Interviewer: The target is a DUF38 domain-containing protein from Caenorhabditis nigoni, with this sequence: MDSRKLEELDFHGLQKVLDFSEISKMDQWKSAKTLQISNFVKNVPVESLIHFNLIKMELFEVSLEMILSLKEAFLRSPHMMNYEINYRKSDAEEHLVELFGEDFELESLWYFGIPGNLENVILFGFFSNFIVFERISRNMVPIGARIL

The starting design is a minibinder of 63 residues: MIIEPVLRRLPDGRYEMEVDVFFGSPDRYVRVRERFPDPREADAVAADLAPTATRFAELVAAQ

The predicted pose of the binder on its target:
Amino acid sequence: MDSRKLEELDFHGLQKVLDFSEISKMDQWKSAKTLQISNFVKNVPVESLIHFNLIKMELFEVSLEMILSLKEAFLRSPHMMNYEINYRKSDAEEHLVELFGEDFELESLWYFGIPGNLENVILFGFFSNFIVFERISRNMVPIGARIL
Amino acid sequence: MIIEPVLRRLPDGRYEMEVDVFFGSPDRYVRVRERFPDPREADAVAADLAPTATRFAELVAAQ
């Protein structure tokens, strides 16, 4: 068993869009569990993100396609715990109710069931400047919320 | 570039090595962390992490 234990990567800069196409291919990136990037980034495919347990990052744009890919990855991958992604633009907002149904209490929150899992659900939140995916205990789902 | 290794003990009894690489100001850095049970490994862990943090910092700084 490989015991490499790089726990966290944190990239902190004040003012520019960073290109992660080379960085995201490195073995040390692939082995890390937590990612924090305080700059806007580009050229990071979703498939290079889904090994992380925790992400806090900034993308200029979050597409509906990216949201659907992240949802599917959270459903498949129990290690994905919490992804918070800040954004400035998204094409998803007008499609979410059609795809996921009414949001809980008009707060842009949805809860997804995980096939074969009685203990956890996936919370998805779509806010004006960030999205969140989080694996939470079923006991944390509010009374009256649908589990999709 | 300024490289700062920091060792600390975690509440669960494990140890954490943090290697920070600063490039230009204290607000611009790359940070990597690794956790391990045996404090005798600290120097080896720092030696392992420093080239990784430096390479990440070089790739960011080149932009």

Where do they meet?

Designer: The binder's third strand, Y29 to R35, pairs with the target strand running from E7 to H12, and its arginines form salt bridges with target E7, E8 and D10. The binder's helix covers a largely hydrophobic patch, where binder F56 touches target L9, F11, I23, M26 and Q28. Just beyond the helix, binder Q63 hydrogen bonds to the backbone of target D19. All structures and outcomes here come from computation, not from experiment.

Interviewer: Taking residues as the binder's unless we call them the target's, what do Y29->W and R35->Y do in the pairing strand?

Designer: They make a better predicted binder, which becomes the running best. W29 keeps the backbone hydrogen bond with target H12, and its larger ring also reaches target D10. Y35 gives up salt bridges to target E7 and E8 but lies against both and hydrogen bonds to the latter. Broad aromatic contact may suit this strand, though neither substitution is tested alone.

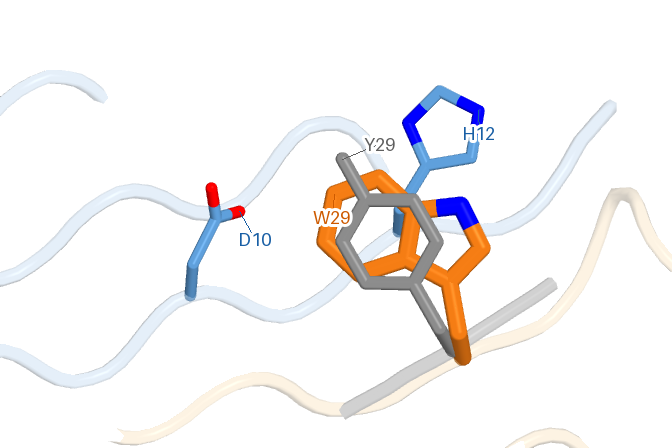
Y29->W is shown with the old side chain in gray, the new one in orange, and target D10 and H12 in blue. Each close-up shows one of several predicted models, with close polar atoms joined by dashes; the discussion ignores those that don't recur across predictions.

Interviewer: What about E34->P in that strand, with L49->E in the helix?

Designer: Together they are predicted to diminish binding. Position 34 trades a salt bridge with target R4 for contact with target L6, while position 49 stays peripheral. The pose shifts, and W29 loses its backbone bond to target H12. Proline lacks an amide hydrogen and plausibly distorts the strand.

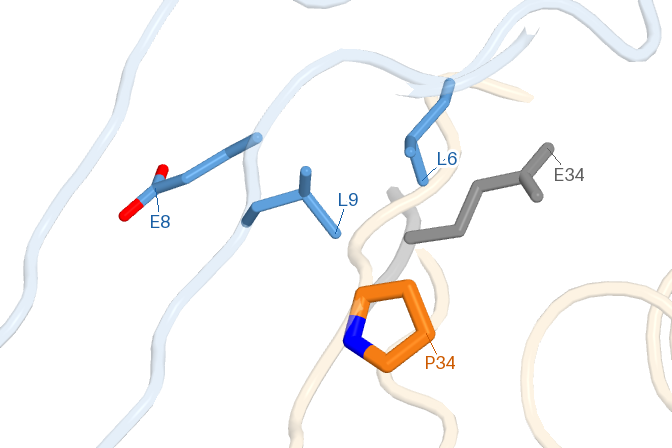
E34->P appears near target L6, E8 and L9, with the old binder laid onto the new pose.

Interviewer: And F56->L with L59->A, both in the helix?

Designer: That candidate is expected to be a much weaker binder. L56 still meets target F11, M26 and Q28 but no longer reaches target L9 or I23. A59 keeps its contact with target I23. Shrinking both side chains probably leaves the patch underfilled.

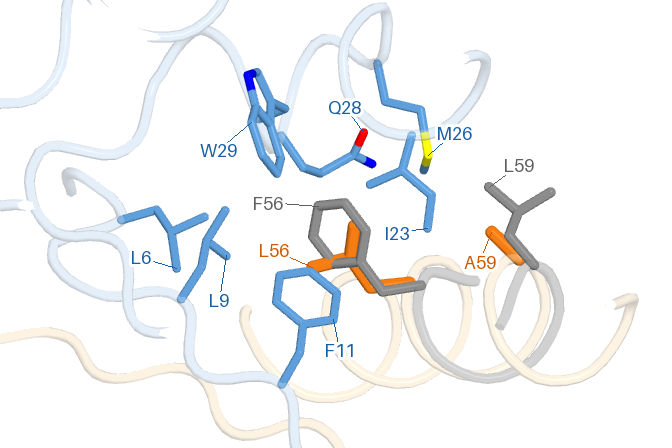
F56->L and L59->A are drawn with target residues including L9, F11, I23 and M26.

Interviewer: How do the strand substitutions R31->N and E34->Y fare?

Designer: They give a far poorer predicted binder. N31 preserves the backbone bond with target D10. Y34 rests against target K5 and L6, but the salt bridges from E34 and D48 to target R4 both disappear. Losing that charge pairing may contribute.

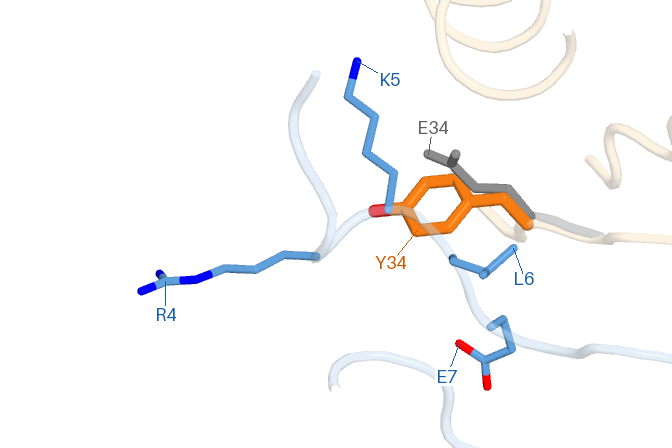
E34->Y is shown beside target R4, K5, L6 and E7.

Interviewer: What happens with T52->R and R55->N in the helix, plus Q63->L at the tail?

Designer: Predicted binding is greatly diminished. Previously, T52 touches target Q28, R55 touches target M26, and Q63 hydrogen bonds to target K16 and D19. The candidate cannot be placed reliably on the target, so there are no trustworthy new contacts to explain the result.

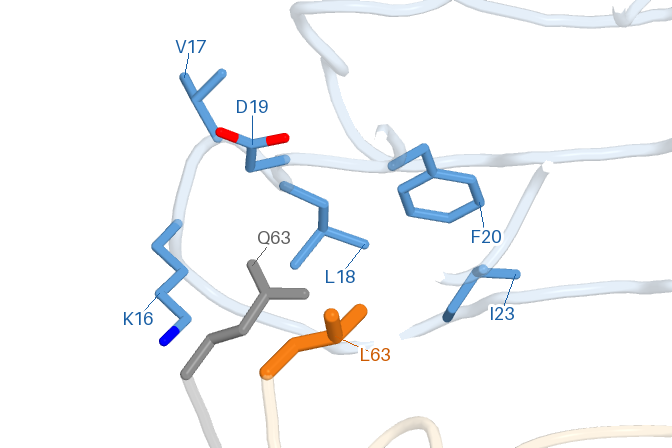
Q63->L is drawn with target residues including K16, L18 and D19.

Interviewer: What of R28->D in the loop before the pairing strand, V32->A within it, and L59->M in the helix?

Designer: This is expected to be a stronger binder, and all three carry forward. R28 sits close to the like charge of target K16, whereas D28 contacts target G13 and L14 and hydrogen bonds to the latter's backbone. Methionine extends position 59's reach from target I23 to target E22 and M26 as well. A32 only grazes the target strand, so the loop and helix gains may outweigh a loss of contact there.

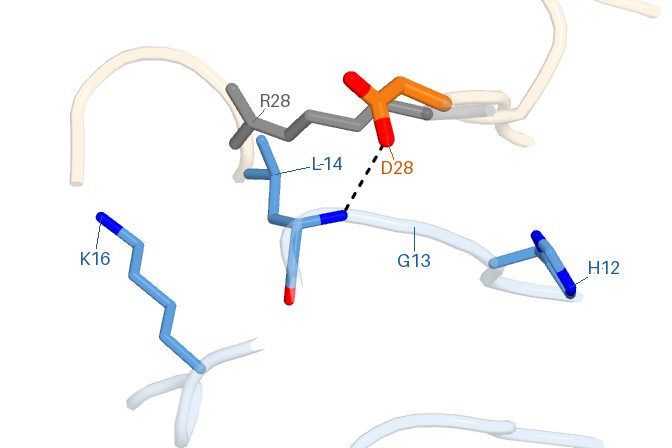
R28->D appears alongside target H12, G13, L14 and K16.

Interviewer: How does F23->Y, in a loop, do with F56->V?

Designer: The pair is predicted to diminish binding sharply. V56 retains only target F11 and M26 from the ring's broad footprint. Both Y23 and D28 lose hold of target L14. Helix and loop suffer together, so their shares cannot be separated here.

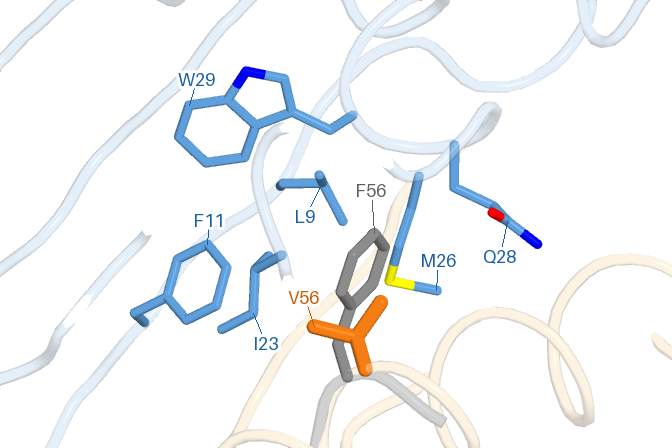
F56->V is shown among target L9, F11, I23, M26, Q28 and W29.

Interviewer: And E34->D together with Q63->F?

Designer: A much weaker binder is expected. E34 lies against target K5, while the shorter D34 ends up near the like charge of target E7. F63 still touches target L18 and D19, but the hydrogen bonds to target K16 and D19 are gone. Either repulsion or the lost bonds could be responsible.

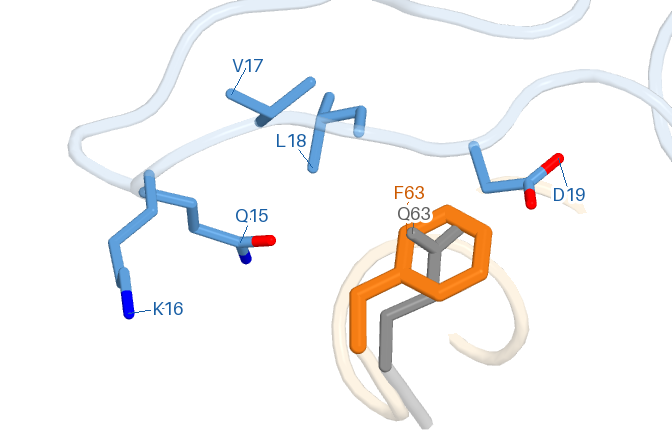
Q63->F is drawn beside the target stretch from Q15 to D19.

Interviewer: What comes of R33->F in the strand, with L49->Q and R55->Y in the helix?

Designer: The candidate is a far poorer predicted binder. F33 keeps the backbone pairing but cannot form arginine's salt bridge with target E8, and Y35 loses that residue too. Y55 settles against target M26, while Q49 finds no lasting partner. Despite new contacts elsewhere, the looser grip on target E8 is a plausible cause.

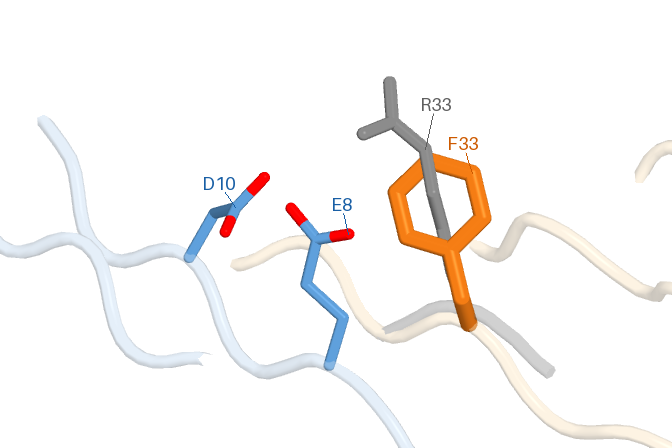
R33->F appears with target E8 and D10.

Interviewer: Suppose the strand takes W29->F and Y35->F?

Designer: That is expected to be a weaker binder than the running best. F29 holds target H12 but lets go of target D10. F35 stays against target E7 and E8, without the hydroxyl that bonds to the latter. Both rings lose their polar group, which may matter in combination on this acidic surface.

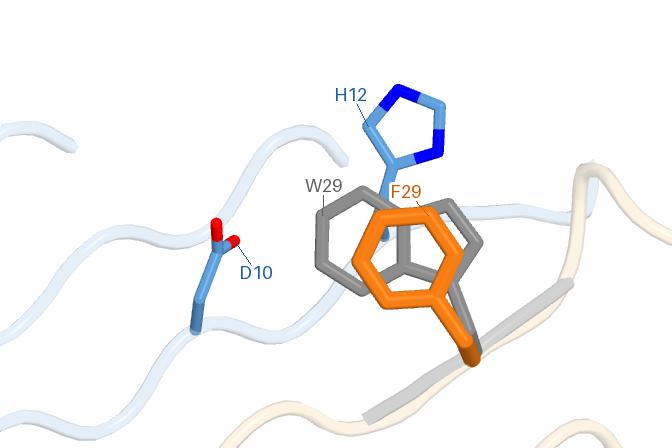
W29->F is shown next to target D10 and H12.

Interviewer: What about A32->M, T52->L and F56->M?

Designer: They are predicted to diminish binding greatly. M32 presses against target L6, L9 and Q28, and L52 keeps threonine's contact with target Q28. M56 loses target Q28 and W29, and the binder's loop slips off target L14. Extra bulk at 32 or the missing ring at 56 may alter how the binder sits.

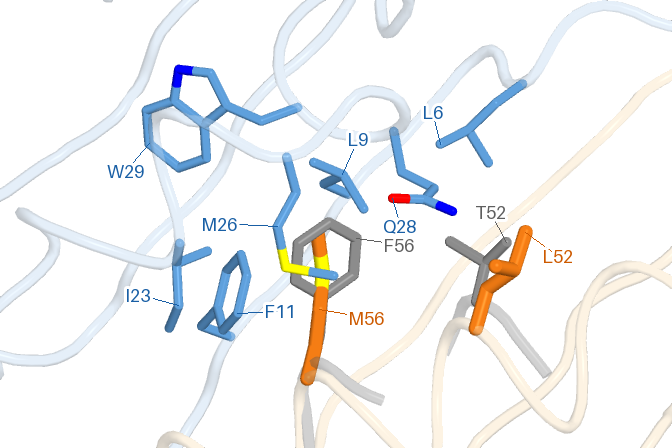
F56->M and T52->L are drawn with target residues including F11, I23, Q28 and W29.

Interviewer: And F23->N with F56->A?

Designer: The result is a much poorer predicted binder. A56 reaches only target F11, and N23 gives up target L14 without finding another partner. A lone methyl group probably leaves most of the hydrophobic patch uncovered, though the loop change may add to the cost.

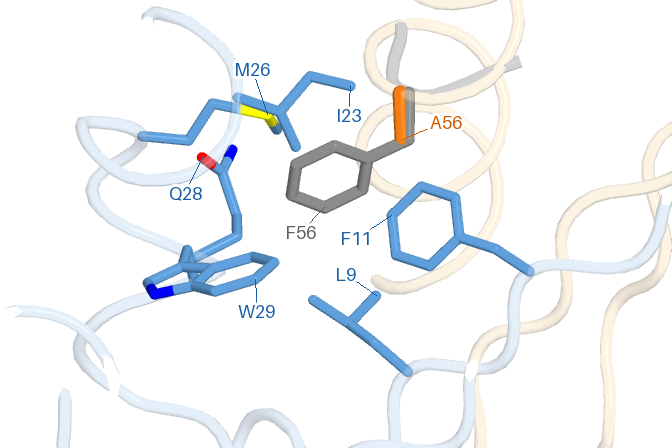
F56->A appears among target L9, F11, I23, M26, Q28 and W29.

Interviewer: How does D20->T, in the second strand, fare with F23->Y?

Designer: The pair is predicted to boost binding and joins the running best. The contacts do not explain why. Position 20 has no stable contact before or after, and Y23 leaves target L14 to brush target H12. Since F23->Y is acceptable here, F56->V looks the likelier culprit in their earlier pairing.

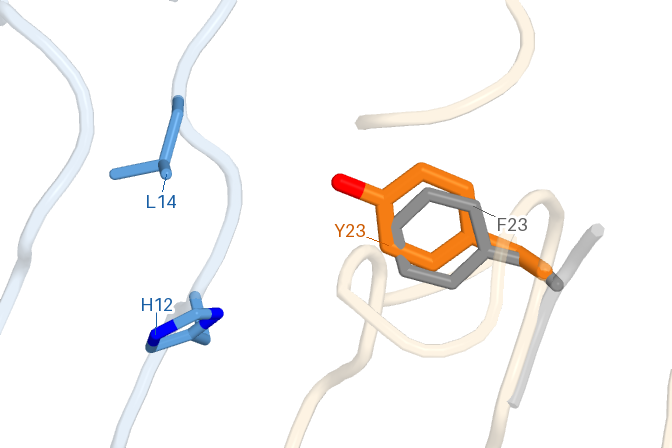
F23->Y is shown with target H12 and L14.

Interviewer: What do W29->Y and T52->V do?

Designer: Predicted binding is about the same, so neither is kept. Y29 loses target D10 but preserves the backbone bond and contact with target H12. V52, similar in shape to threonine, still meets target Q28. Position 29's reach to target D10 therefore seems dispensable.

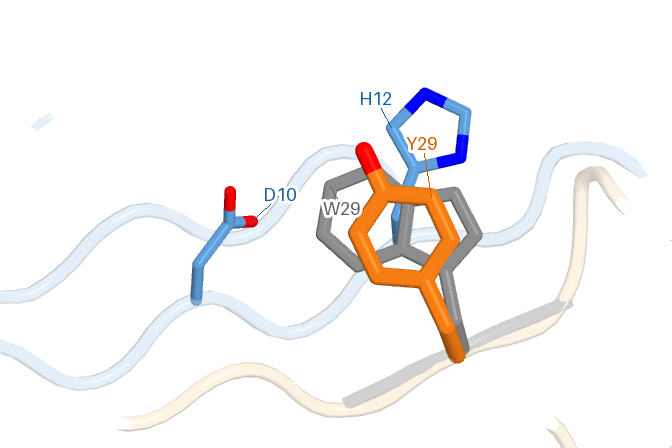
W29->Y is drawn beside target D10 and H12.

Interviewer: And the helix substitutions A44->M and F56->I?

Designer: This is a comparable predicted binder, and the running best stands. M44, like alanine, hardly reaches target R4. I56 covers less than phenylalanine but holds target F11, I23 and M26. Meanwhile E34 gains a salt bridge with target R4, and L49 meets target L6. Those gains may compensate, so an aromatic ring at 56 is not strictly required.

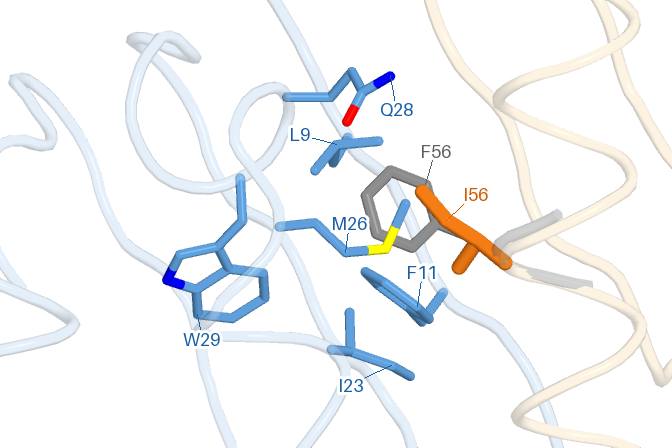
F56->I is shown among target L9, F11, I23, M26, Q28 and W29.

Interviewer: What about A32->V with E41->K in the helix?

Designer: They leave predicted binding essentially unchanged and are not carried forward. V32 only skims the target strand, as alanine does. K41 loses glutamate's salt bridge with target R4, which suggests that this particular bridge contributes little.

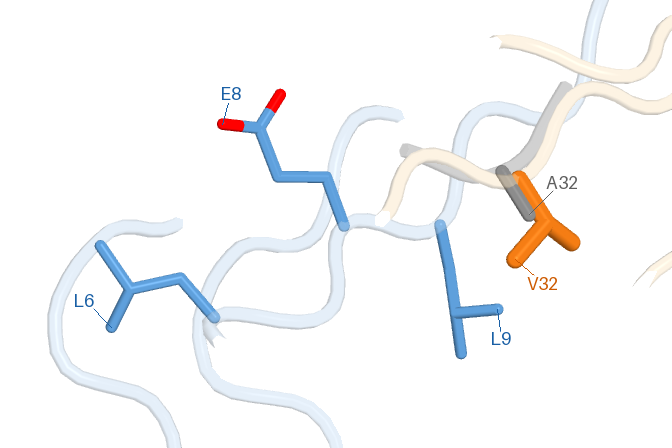
A32->V appears near target L6, E8 and L9.

Interviewer: And A32->Y with A44->L?

Designer: That candidate is expected to be a far weaker binder. Y32 makes fuller contact with target L6 and L9, while L44 loses a faint touch on target R4. The contacts alone do not explain the drop. However, both methionine and tyrosine at 32 appear in much poorer predicted binders, hinting that room there is limited.

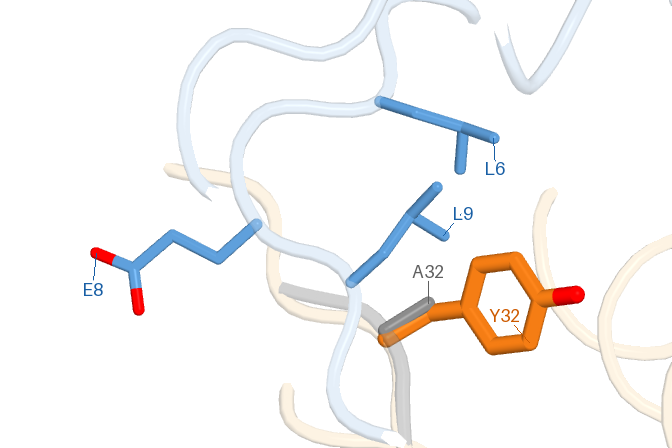
A32->Y is drawn with target L6, E8 and L9.

Interviewer: How does Y35->F do alongside D48->E in the helix?

Designer: Binding is expected to stay about level, and neither is adopted. F35 remains against target E7 and E8 without the hydrogen bond. E48 leaves target R4 and just brushes target M1 and K5. The hydroxyl at 35 seems optional here, so the earlier drop with Y35->F may owe more to W29->F or to the combination.

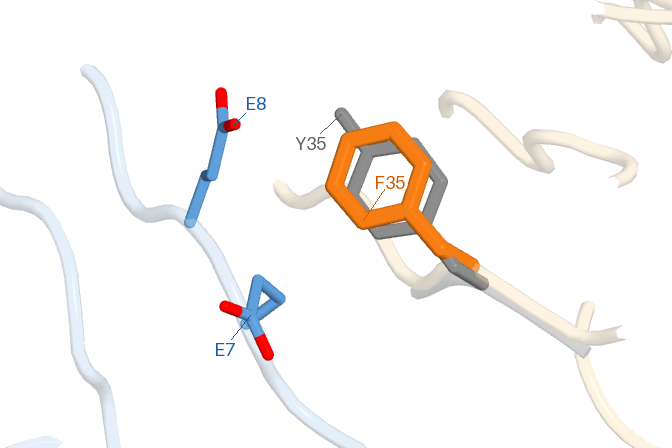
Y35->F is shown beside target E7 and E8.

Interviewer: What happens with W29->Y and A44->S?

Designer: They give a similar predicted binder, leaving the running best in place. Y29 again keeps target H12 and loses target D10, while serine's hydroxyl adds a hydrogen bond to target R4. The two effects may be small, or they may cancel.

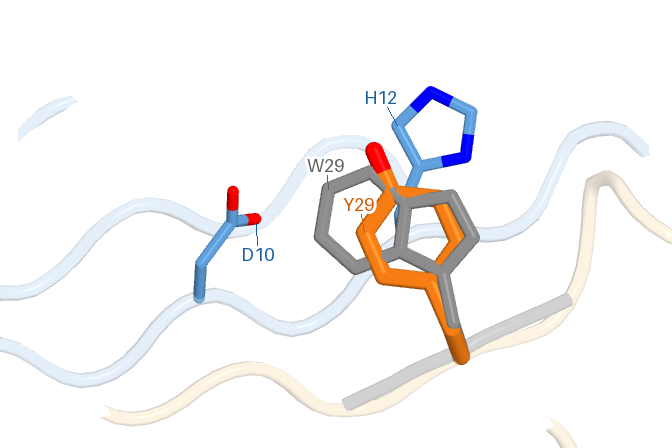
W29->Y appears with target D10 and H12.

Interviewer: Which design comes out best overall?

Designer: The one carrying D20->T, F23->Y, R28->D, Y29->W, V32->A, R35->Y and L59->M. It is a far better predicted binder than the start, and its sequence is: MIIEPVLRRLPDGRYEMEVTVFYGSPDDWVRAREYFPDPREADAVAADLAPTATRFAEMVAAQ

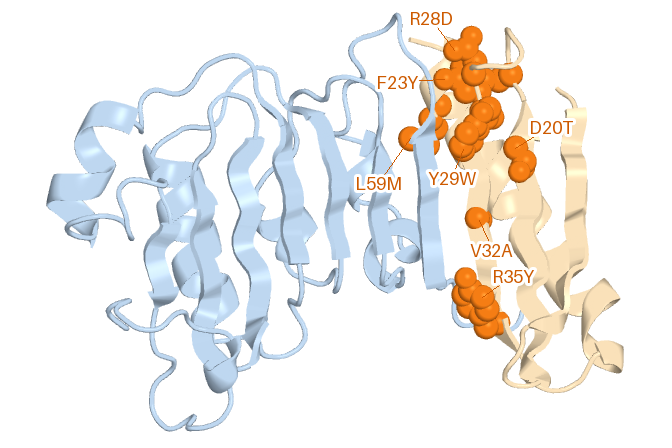
The whole final complex is shown with the target in pale blue, the binder in pale orange, and side chains that differ from the start as orange spheres.

Interviewer: So what does this target want from a binder?

Designer: The predictions favor a regular strand whose backbone pairs with target E7 to H12 through positions 29, 31 and 33. They favor arginine at 33 for the salt bridge with target E8, tryptophan or tyrosine at 29, an aromatic ring at 35, glutamate at 34, and a small residue such as alanine or valine at 32. In the preceding loop, aspartate at 28 appears preferable to a positive charge near target K16.

On the helix, they favor a large hydrophobic residue at 56 over target F11, I23 and M26. Phenylalanine covers the most, and isoleucine is tolerated in one setting. Methionine at 59 and valine at 60 extend that cover, and glutamine at 63 adds a hydrogen bond to the backbone of target D19.

Because the substitutions come in groups, each preference is an inference. With that caution, the predictions argue against proline in the pairing strand, bulk at 32, small side chains at 56 and hydrophobic replacements at 63.